Side-chain replacements in a minibinder for a DNA methyltransferase

The target is methylated-DNA--protein-cysteine methyltransferase from Methanothermobacter thermautotrophicus.

Target sequence: MKQFECMYTLINIHEAETFKCMYTLMHPLIDIGVVWGDDGVTAIILLEGVKKYSNDSSPPMAIKKLLDSIRMFLDGCEVDFDLSVLDFGGCTEYQRRVLDVVSSIPRGSTLTYSEVAARAGGSPRSAAGALSRNPFPLVIPCHRVIRSDGNAGGYQGGVKLKKRLLEMEGVSLEGQ

Starting binder sequence: SIVQRKIAESIKEIQEFSQKDKPKELLEKTKKLLEEFKDEMTINQLFKVLFYVGEWIEAVMEEGKDKELLKELKEVAPRIMRLIQEKYEEAKRQ

Modelled complex:
């Protein structure tokens, strides 16, 4: 319940108050929505076509630091994300195991869906499903998981963005 | 799946309506999407739609011209939030 209180405040605003539990980071590669509540960051959302409106509210310091890190990451910098700010409460036990494996993939490296499944359990298909529901793309780097044939595979932000992120990290995709 | 492909296409249309400054069309597509596919939408998909609805709540409020549109956007957003909360609770039980 508490993890959604701030979103409700924004949606029920009957006055000109700025939304306080959602913040938009605009970037040439991809726009980012960040949702947070009392237990930390609830979701990071890959967006397109976000309008530029005033976000005159300052997010809490922990959220601001995460947004700064995401901006640096999108600019091509190597970034160590602080995972302690993430609220994994909406993840199943299996999804959490998959995300834990993926969070360990270093910049410039990849795993296949089969390799993720071997470490987390399940099948390549179930691992792909869990990653398609990753609440924290970029920060939990599901873009670093690719198909065994060397193709990028699907991605929440689209295959074009996935390939761009991998290229930026120095990964060459065979066959594409 | 076919259903997930249709949901993704609908969200893409919502994004396109937002880009083209068509908030009335965005609202109508959002209502249809929720009516047809609310049970199959993921939390991430629901948040994505909520971001566009919330963005247009702010934009329409700043313009101050279309009070009925603002009212409808503000009515849809709690529906989306309730759906997200329900799915969050389901995930916690697993």
């Amino acid at each position: 319940m508490k993890q959604f209180e701030c979103m409700y405040t924004l949606i029920n605003i009957h006055e000109a108050e700025t939304f306080k539990c959602m913040y938009t980071l605009m970037h040439p590669l991809i726009d980012i929505g960040v949702v947070w509540g009392d237990d930390g960051v609830t979701a990071i959302i890959l967006l397109e076509g976000v309008k530029k409106y005033s976000n005159d509210s300052s997010p809490p310091m922990a959220i601001k630091k995460l947004l700064d890190s995401i901006r640096m990451f999108l600019d091509g910098c190597e970034v160590d994300f602080d995972l302690s700010v993430l609220d994994f409460g909406g993840c199943t036990e299996y999804q959490r195991r998959v995300l834990d494996v993926v969070s360990s993939i270093p910049r410039g490296s990849t795993l296949t869906y089969s390799e993720v499944a071997a470490r987390a359990g399940g099948s390549p298909r179930s691992a792909a499903g869990a990653l398609s529901r990753n609440p924290f793309p970029l920060v939990i780097p599901c873009h670093r998981v690719i198909r065994s044939d060397g193709n990028a595979g699907g991605y929440q932000g689209g295959v074009k963005l996935k390939k761009r992120l991998l290229e930026m990290e120095g990964v060459s995709l065979e066959g594409q | 799946s076919i259903v997930q492909r249709k949901i993704a296409e609908s969200i893409k249309e919502i994004q396109e309506f937002s880009q083209k400054d068509k908030p009335k069309e965005l609202l109508e597509k959002t209502k249809k999407l929720l009516e047809e596919f609310k049970d199959e939408m993921t939390i991430n998909q629901l948040f994505k739609v909520l971001f566009y609805v919330g963005e247009w709540i702010e934009a329409v409020m700043e313009e101050g011209k279309d009070k009925e549109l603002l009212k409808e956007l503000k009515e849809v957003a709690p529906r989306i939030m309730r759906l997200i909360q329900e799915k969050y609770e389901e995930a916690k039980r697993q």

Every structure and every statement about binding here is a prediction drawn from a modeled interface, not a measurement.

The first step makes four replacements in the binder: T to S at position 42, F to Y at 47, K to V at 48 and F to Y at 51. After these, the predicted affinity is higher, and the variant becomes the current lead. In helix 3, V48 gives up the lysine's hydrogen bond to the backbone of target L46 and lies against target I45 and L47, a nonpolar stretch of strand that plausibly suits valine. Both tyrosines keep most of the phenylalanines' contacts, and loop residue S42 still meets target R133. The pose also shifts, and no single replacement can take the credit.

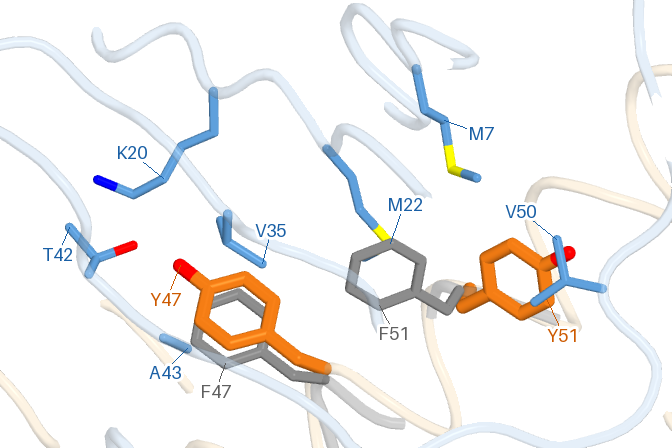
F to Y at positions 47 and 51 near target M22, V35 and A43, with old side chains gray, new ones orange and target residues blue. The close-ups each come from a single predicted structure, whose polar contacts are dashed; the text goes by what most predictions agree on, which may be fewer bonds.

The second step tries N to Y at position 44, V to Y at 48, Y to R at 51 and P to N at 78. Under these replacements, the interface is expected to become far weaker. No reliable pose emerges, so the cause can only be inferred: the tyrosines may crowd target I45, while arginine brings a charge to the nonpolar target pair M22 and L47.

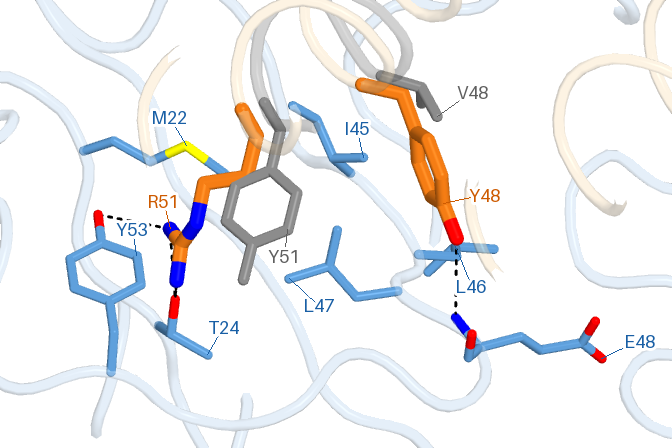
Y to R at position 51 and V to Y at 48, with target M22, I45 and L47.

Next come F to Y at position 37, in helix 2, and E to A at 58, in helix 3. Relative to the current lead, they slightly strengthen the predicted association and are kept. Neither position has a lasting partner on the target, before or after. Binder Y88 and K92 gain contacts with target D87 and G89, so the benefit may be indirect.

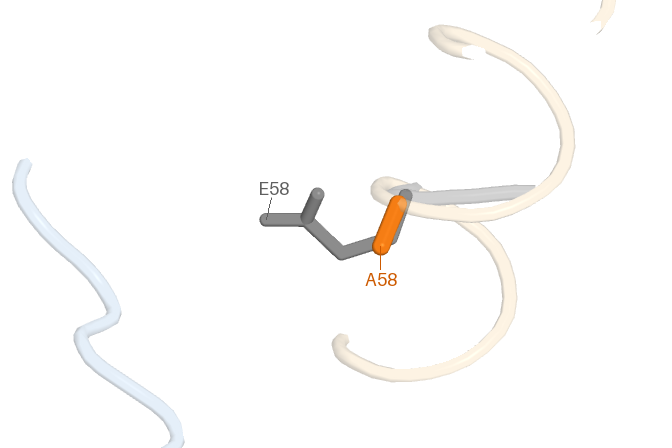
E to A at position 58, with no target residue near enough to draw.

The fourth step combines R to E at position 5, N to R at 44, Y to E at 47 and V to A at 48. Afterward, the predicted affinity is far lower, and the binder cannot be placed with confidence. Binder N44 had hydrogen-bonded to the backbone of target I44 and P135, and Y47 had covered target V35, A43 and I45. Burying charges there is probably costly, and alanine offers less packing surface than valine.

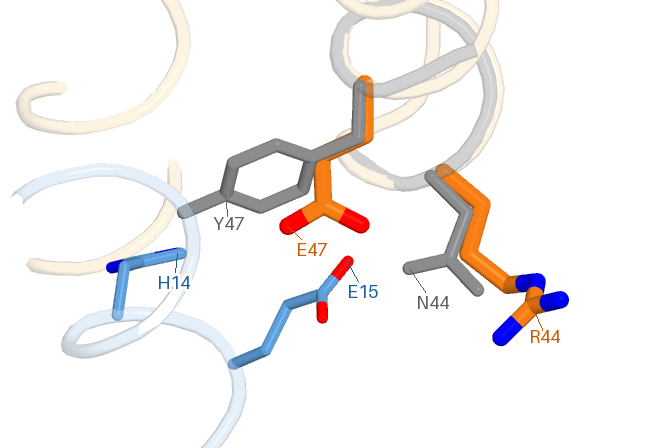
Y to E at position 47 and N to R at 44, with target H14 and E15 and the old binder overlaid on the new pose.

The fifth step brings N to Q at position 44, Y to V at 51, W to M at 56 and P to K at 78. With these, the modeled interface becomes weaker. Binder Q44 still bonds to the target backbone and K78 forms a salt bridge with target E15, but V51 no longer reaches target M7 or V50, and V48 leaves target I45. The lost packing may outweigh the polar gains.

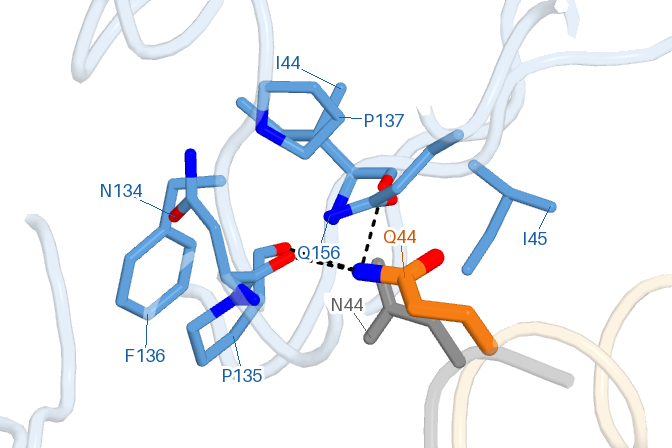
N to Q at position 44, with target I44, N134 and P135.

The sixth step pairs Y to H at position 51 with R to E at 79. Compared with the current lead, the predicted association is about the same, and the lead stands. Histidine keeps contact with target M7, M22 and L47, suggesting that a smaller ring can serve. Position 79 stays clear of the target.

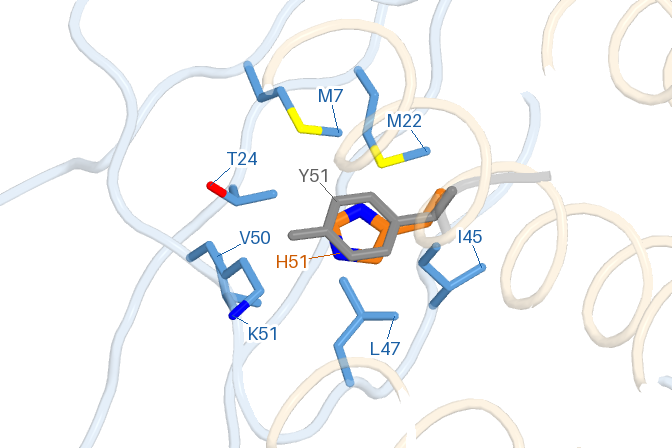
Y to H at position 51, with target M7, M22 and L47.

After the seventh step, N to V at position 44 and Y to T at 88, the predicted affinity is essentially unchanged, and neither is adopted. Both positions lose their hydrogen bonds, though V44 still rests on target P135 and T88 on target G90. Those bonds may be dispensable, or offset by new contacts such as a hydrogen bond from binder Y47 to target T42.

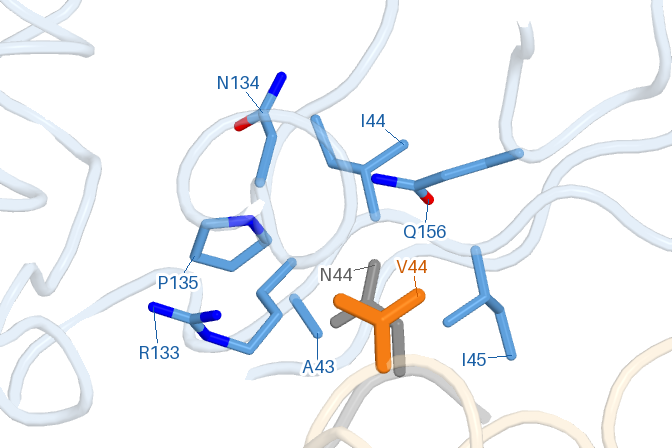
N to V at position 44, with target I44, I45 and P135.

Under the eighth step, Y to F at position 47 and Y to V at 51, the interface is predicted to weaken. Binder F47 actually reaches further, to target L10, F19 and M22. However, V51 loses target V50, and neighboring V48 comes away from target I45 and L47. Looser packing along that strand may be the cost.

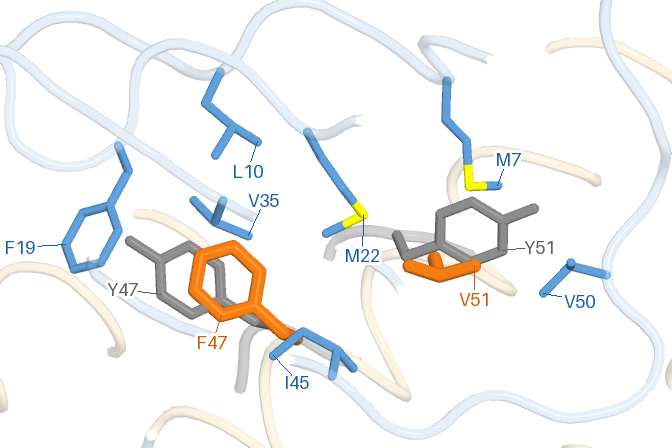
Y to F at position 47 and Y to V at 51, with target F19, M22 and V50.

The ninth step makes V to L at position 48 and Y to N at 88. Relative to the current lead, this greatly weakens the predicted association. Binder L48 keeps target I45 but loses target L47. In helix 4, N88 drops the hydrogen bond to target D87 and only grazes target G89 and G90. Since a variant with T88 held level without that bond, poorer packing at either site is the likelier cause.

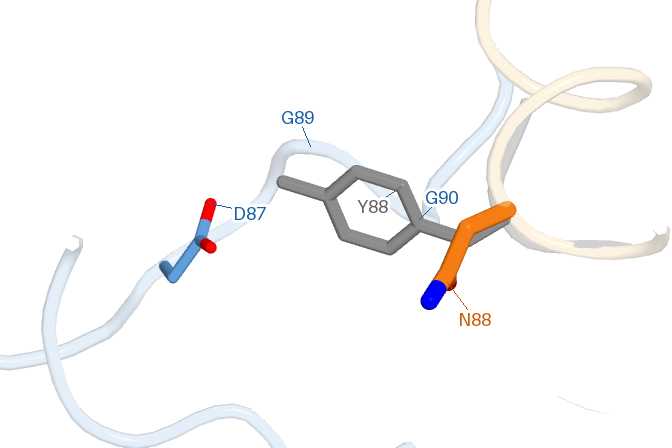
Y to N at position 88, with target D87, G89 and G90.

After the tenth step, W to M at position 56 and P to E at 78, the predicted affinity is slightly higher, and both pass into the current lead. Neither new side chain holds a target contact, and the proline had only brushed target I13. Binder Y52 now leans on target L47, but the contacts otherwise explain little.

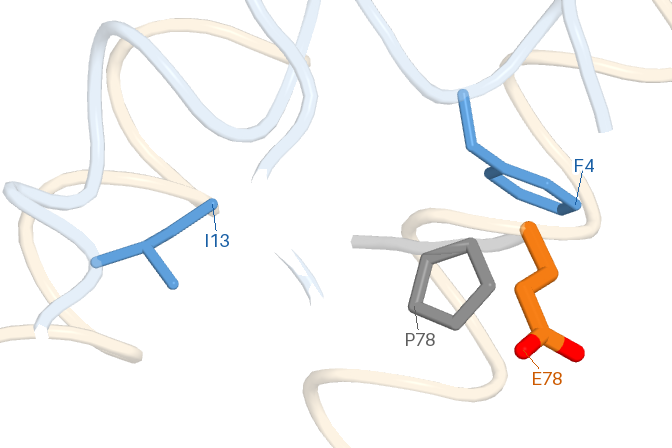
P to E at position 78, with target F4 and I13.

The eleventh step introduces Y to S at position 47, Y to F at 52, G to W at 54 and A to H at 91. Under these, the modeled interface becomes far weaker, in a different pose. Binder S47 bonds to target T42 but abandons target A43 and I45, F52 lacks the hydrogen bond to the backbone of target E48, and H91 loses target G90 and C91. The bulky W54 meets target E17, F19 and M22 and may push helix 3 out of place.

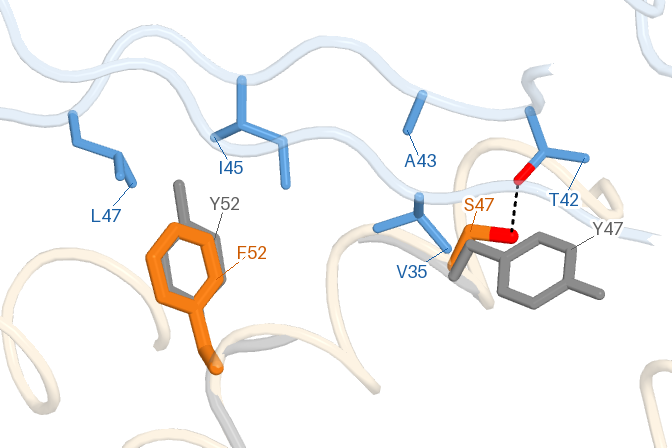
Y to S at position 47 and Y to F at 52, with target T42, I45 and L47 and the old binder overlaid on the new pose.

The twelfth step makes I to R at position 43 and E back to P at 78. Against the current lead, the pair strengthens the predicted association and is carried forward. Where isoleucine only skimmed target G90, arginine hydrogen-bonds to the backbone of target T42 and G90 and to the T42 side chain, as suits a long hydrogen-bond donor. The restored P78 sits against target I11 and E15, so either replacement may contribute.

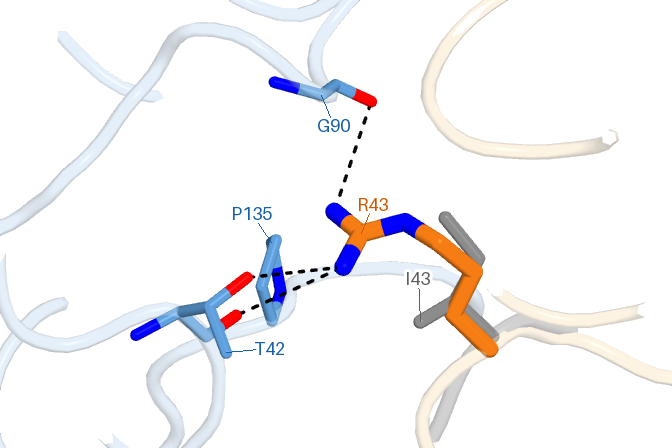
I to R at position 43, with target T42, G90 and P135.

After the thirteenth step, Y to M at position 52 and A to G at 91, the predicted affinity is lower. Methionine loses the tyrosine's bond to the backbone of target E48 and scarcely reaches target L47. Glycine removes the methyl group that lay against target G90 and C91, and may also loosen helix 4.

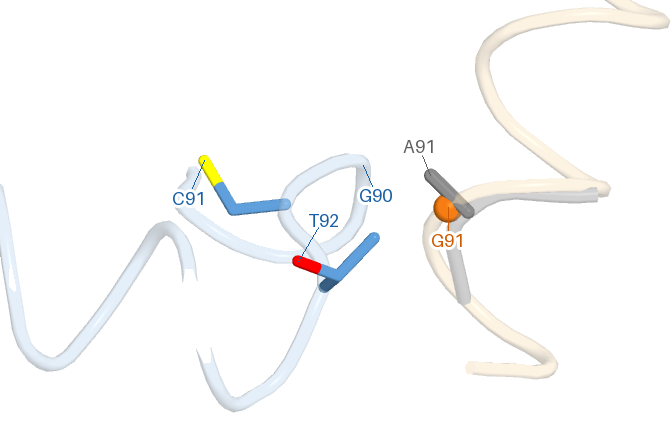
A to G at position 91, with target G90, C91 and T92.

Under the fourteenth step, Y to L at position 47 and Y to V at 51, the interface is expected to be about as strong as before, and the lead is retained. In a shifted pose, binder L47 covers target F19, V35 and I45, while V51 keeps target M22 and L47. Rings are apparently not essential here, and the effect of V51 seems to depend on its neighbors.

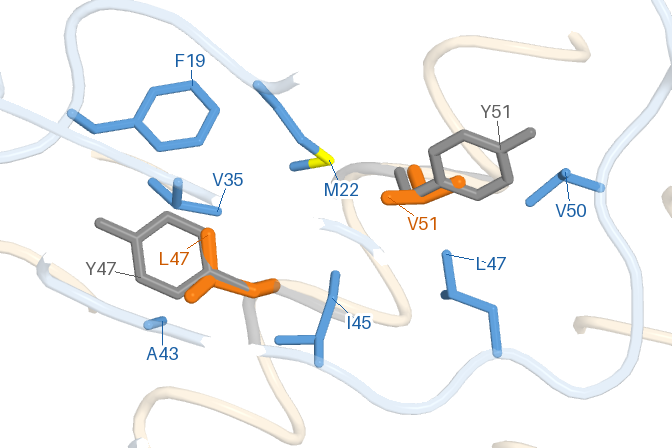
Y to L at position 47 and Y to V at 51, with target F19, M22, V35 and I45.

The fifteenth step joins N to Q at position 44, Y to F at 47, Y to V at 51 and P to K at 78. Relative to the current lead, these weaken the predicted association. Binder Q44 trades its bond with target P135 for one with target Q156, and K78 pairs with target E15. Meanwhile, positions 47, 51 and 78 lose target T42, V50 and I11, respectively. Again, a salt bridge appears not to repay lost packing.

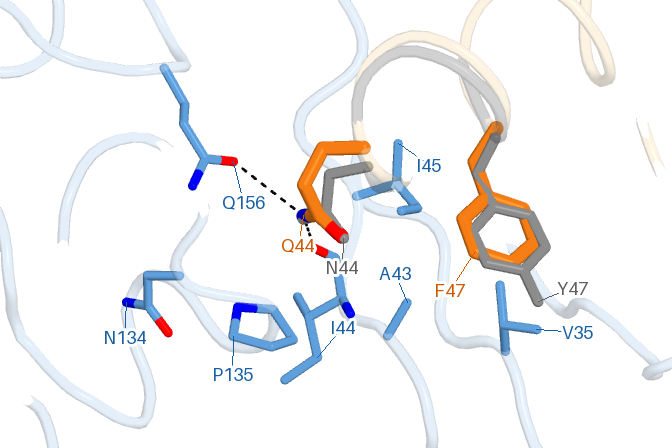
N to Q at position 44 and Y to F at 47, with target V35, I44, P135 and Q156.

After the sixteenth step, R to Q at position 43 and Y to F at 51, the predicted affinity is about the same, and the lead is unchanged. Binder Q43 keeps only the bond to the backbone of target T42, which may suffice. F51 has the same partners as the tyrosine, suggesting that the hydroxyl adds little.

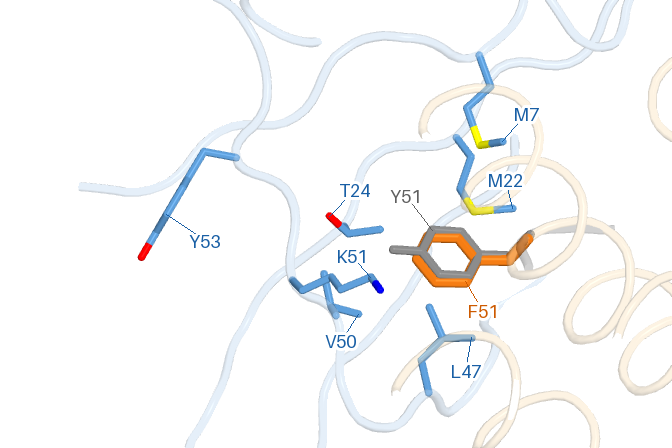
Y to F at position 51, with target M22, L47 and V50.

The best design overall comes from the twelfth step and is predicted to bind far better than the start. It carries the new residues Y37, S42, R43, Y47, V48, Y51, M56 and A58.

Final sequence: SIVQRKIAESIKEIQEFSQKDKPKELLEKTKKLLEEYKDEMSRNQLYVVLYYVGEMIAAVMEEGKDKELLKELKEVAPRIMRLIQEKYEEAKRQ

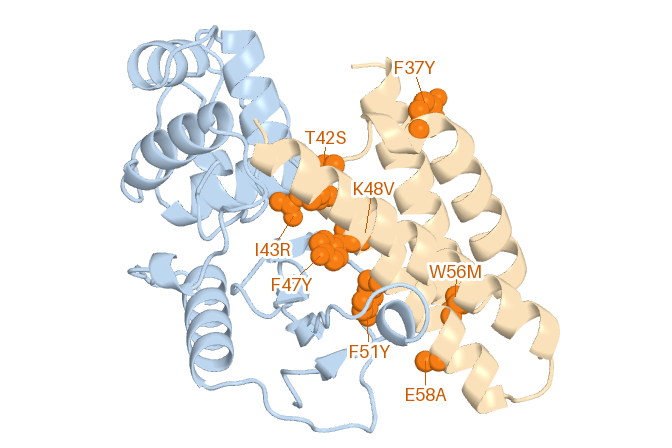
The final complex, with the target pale blue, the binder pale orange and side chains that differ from the start as orange spheres.

The predictions favor a binder whose helix 3 lays uncharged, largely nonpolar side chains over target M22, V35, I45 and L47. That means tyrosine at position 47 (or leucine, when paired with V51), compact valine at 48 and, most dependably, a ring at 51. Around this core they favor hydrogen bonds to the target backbone from arginine or glutamine at 43 and tyrosine at 52, with a modest side chain such as asparagine or valine at 44. In helix 4, Y88 and A91 cover the target loop around G90.

The warnings all come from combined replacements. The predictions disfavor charge at positions 44, 47 or 51, serine at 47, extra bulk at 44, 48 or 54, asparagine at 88, the loss of Y52 and A91 together, and giving up packing for a peripheral salt bridge.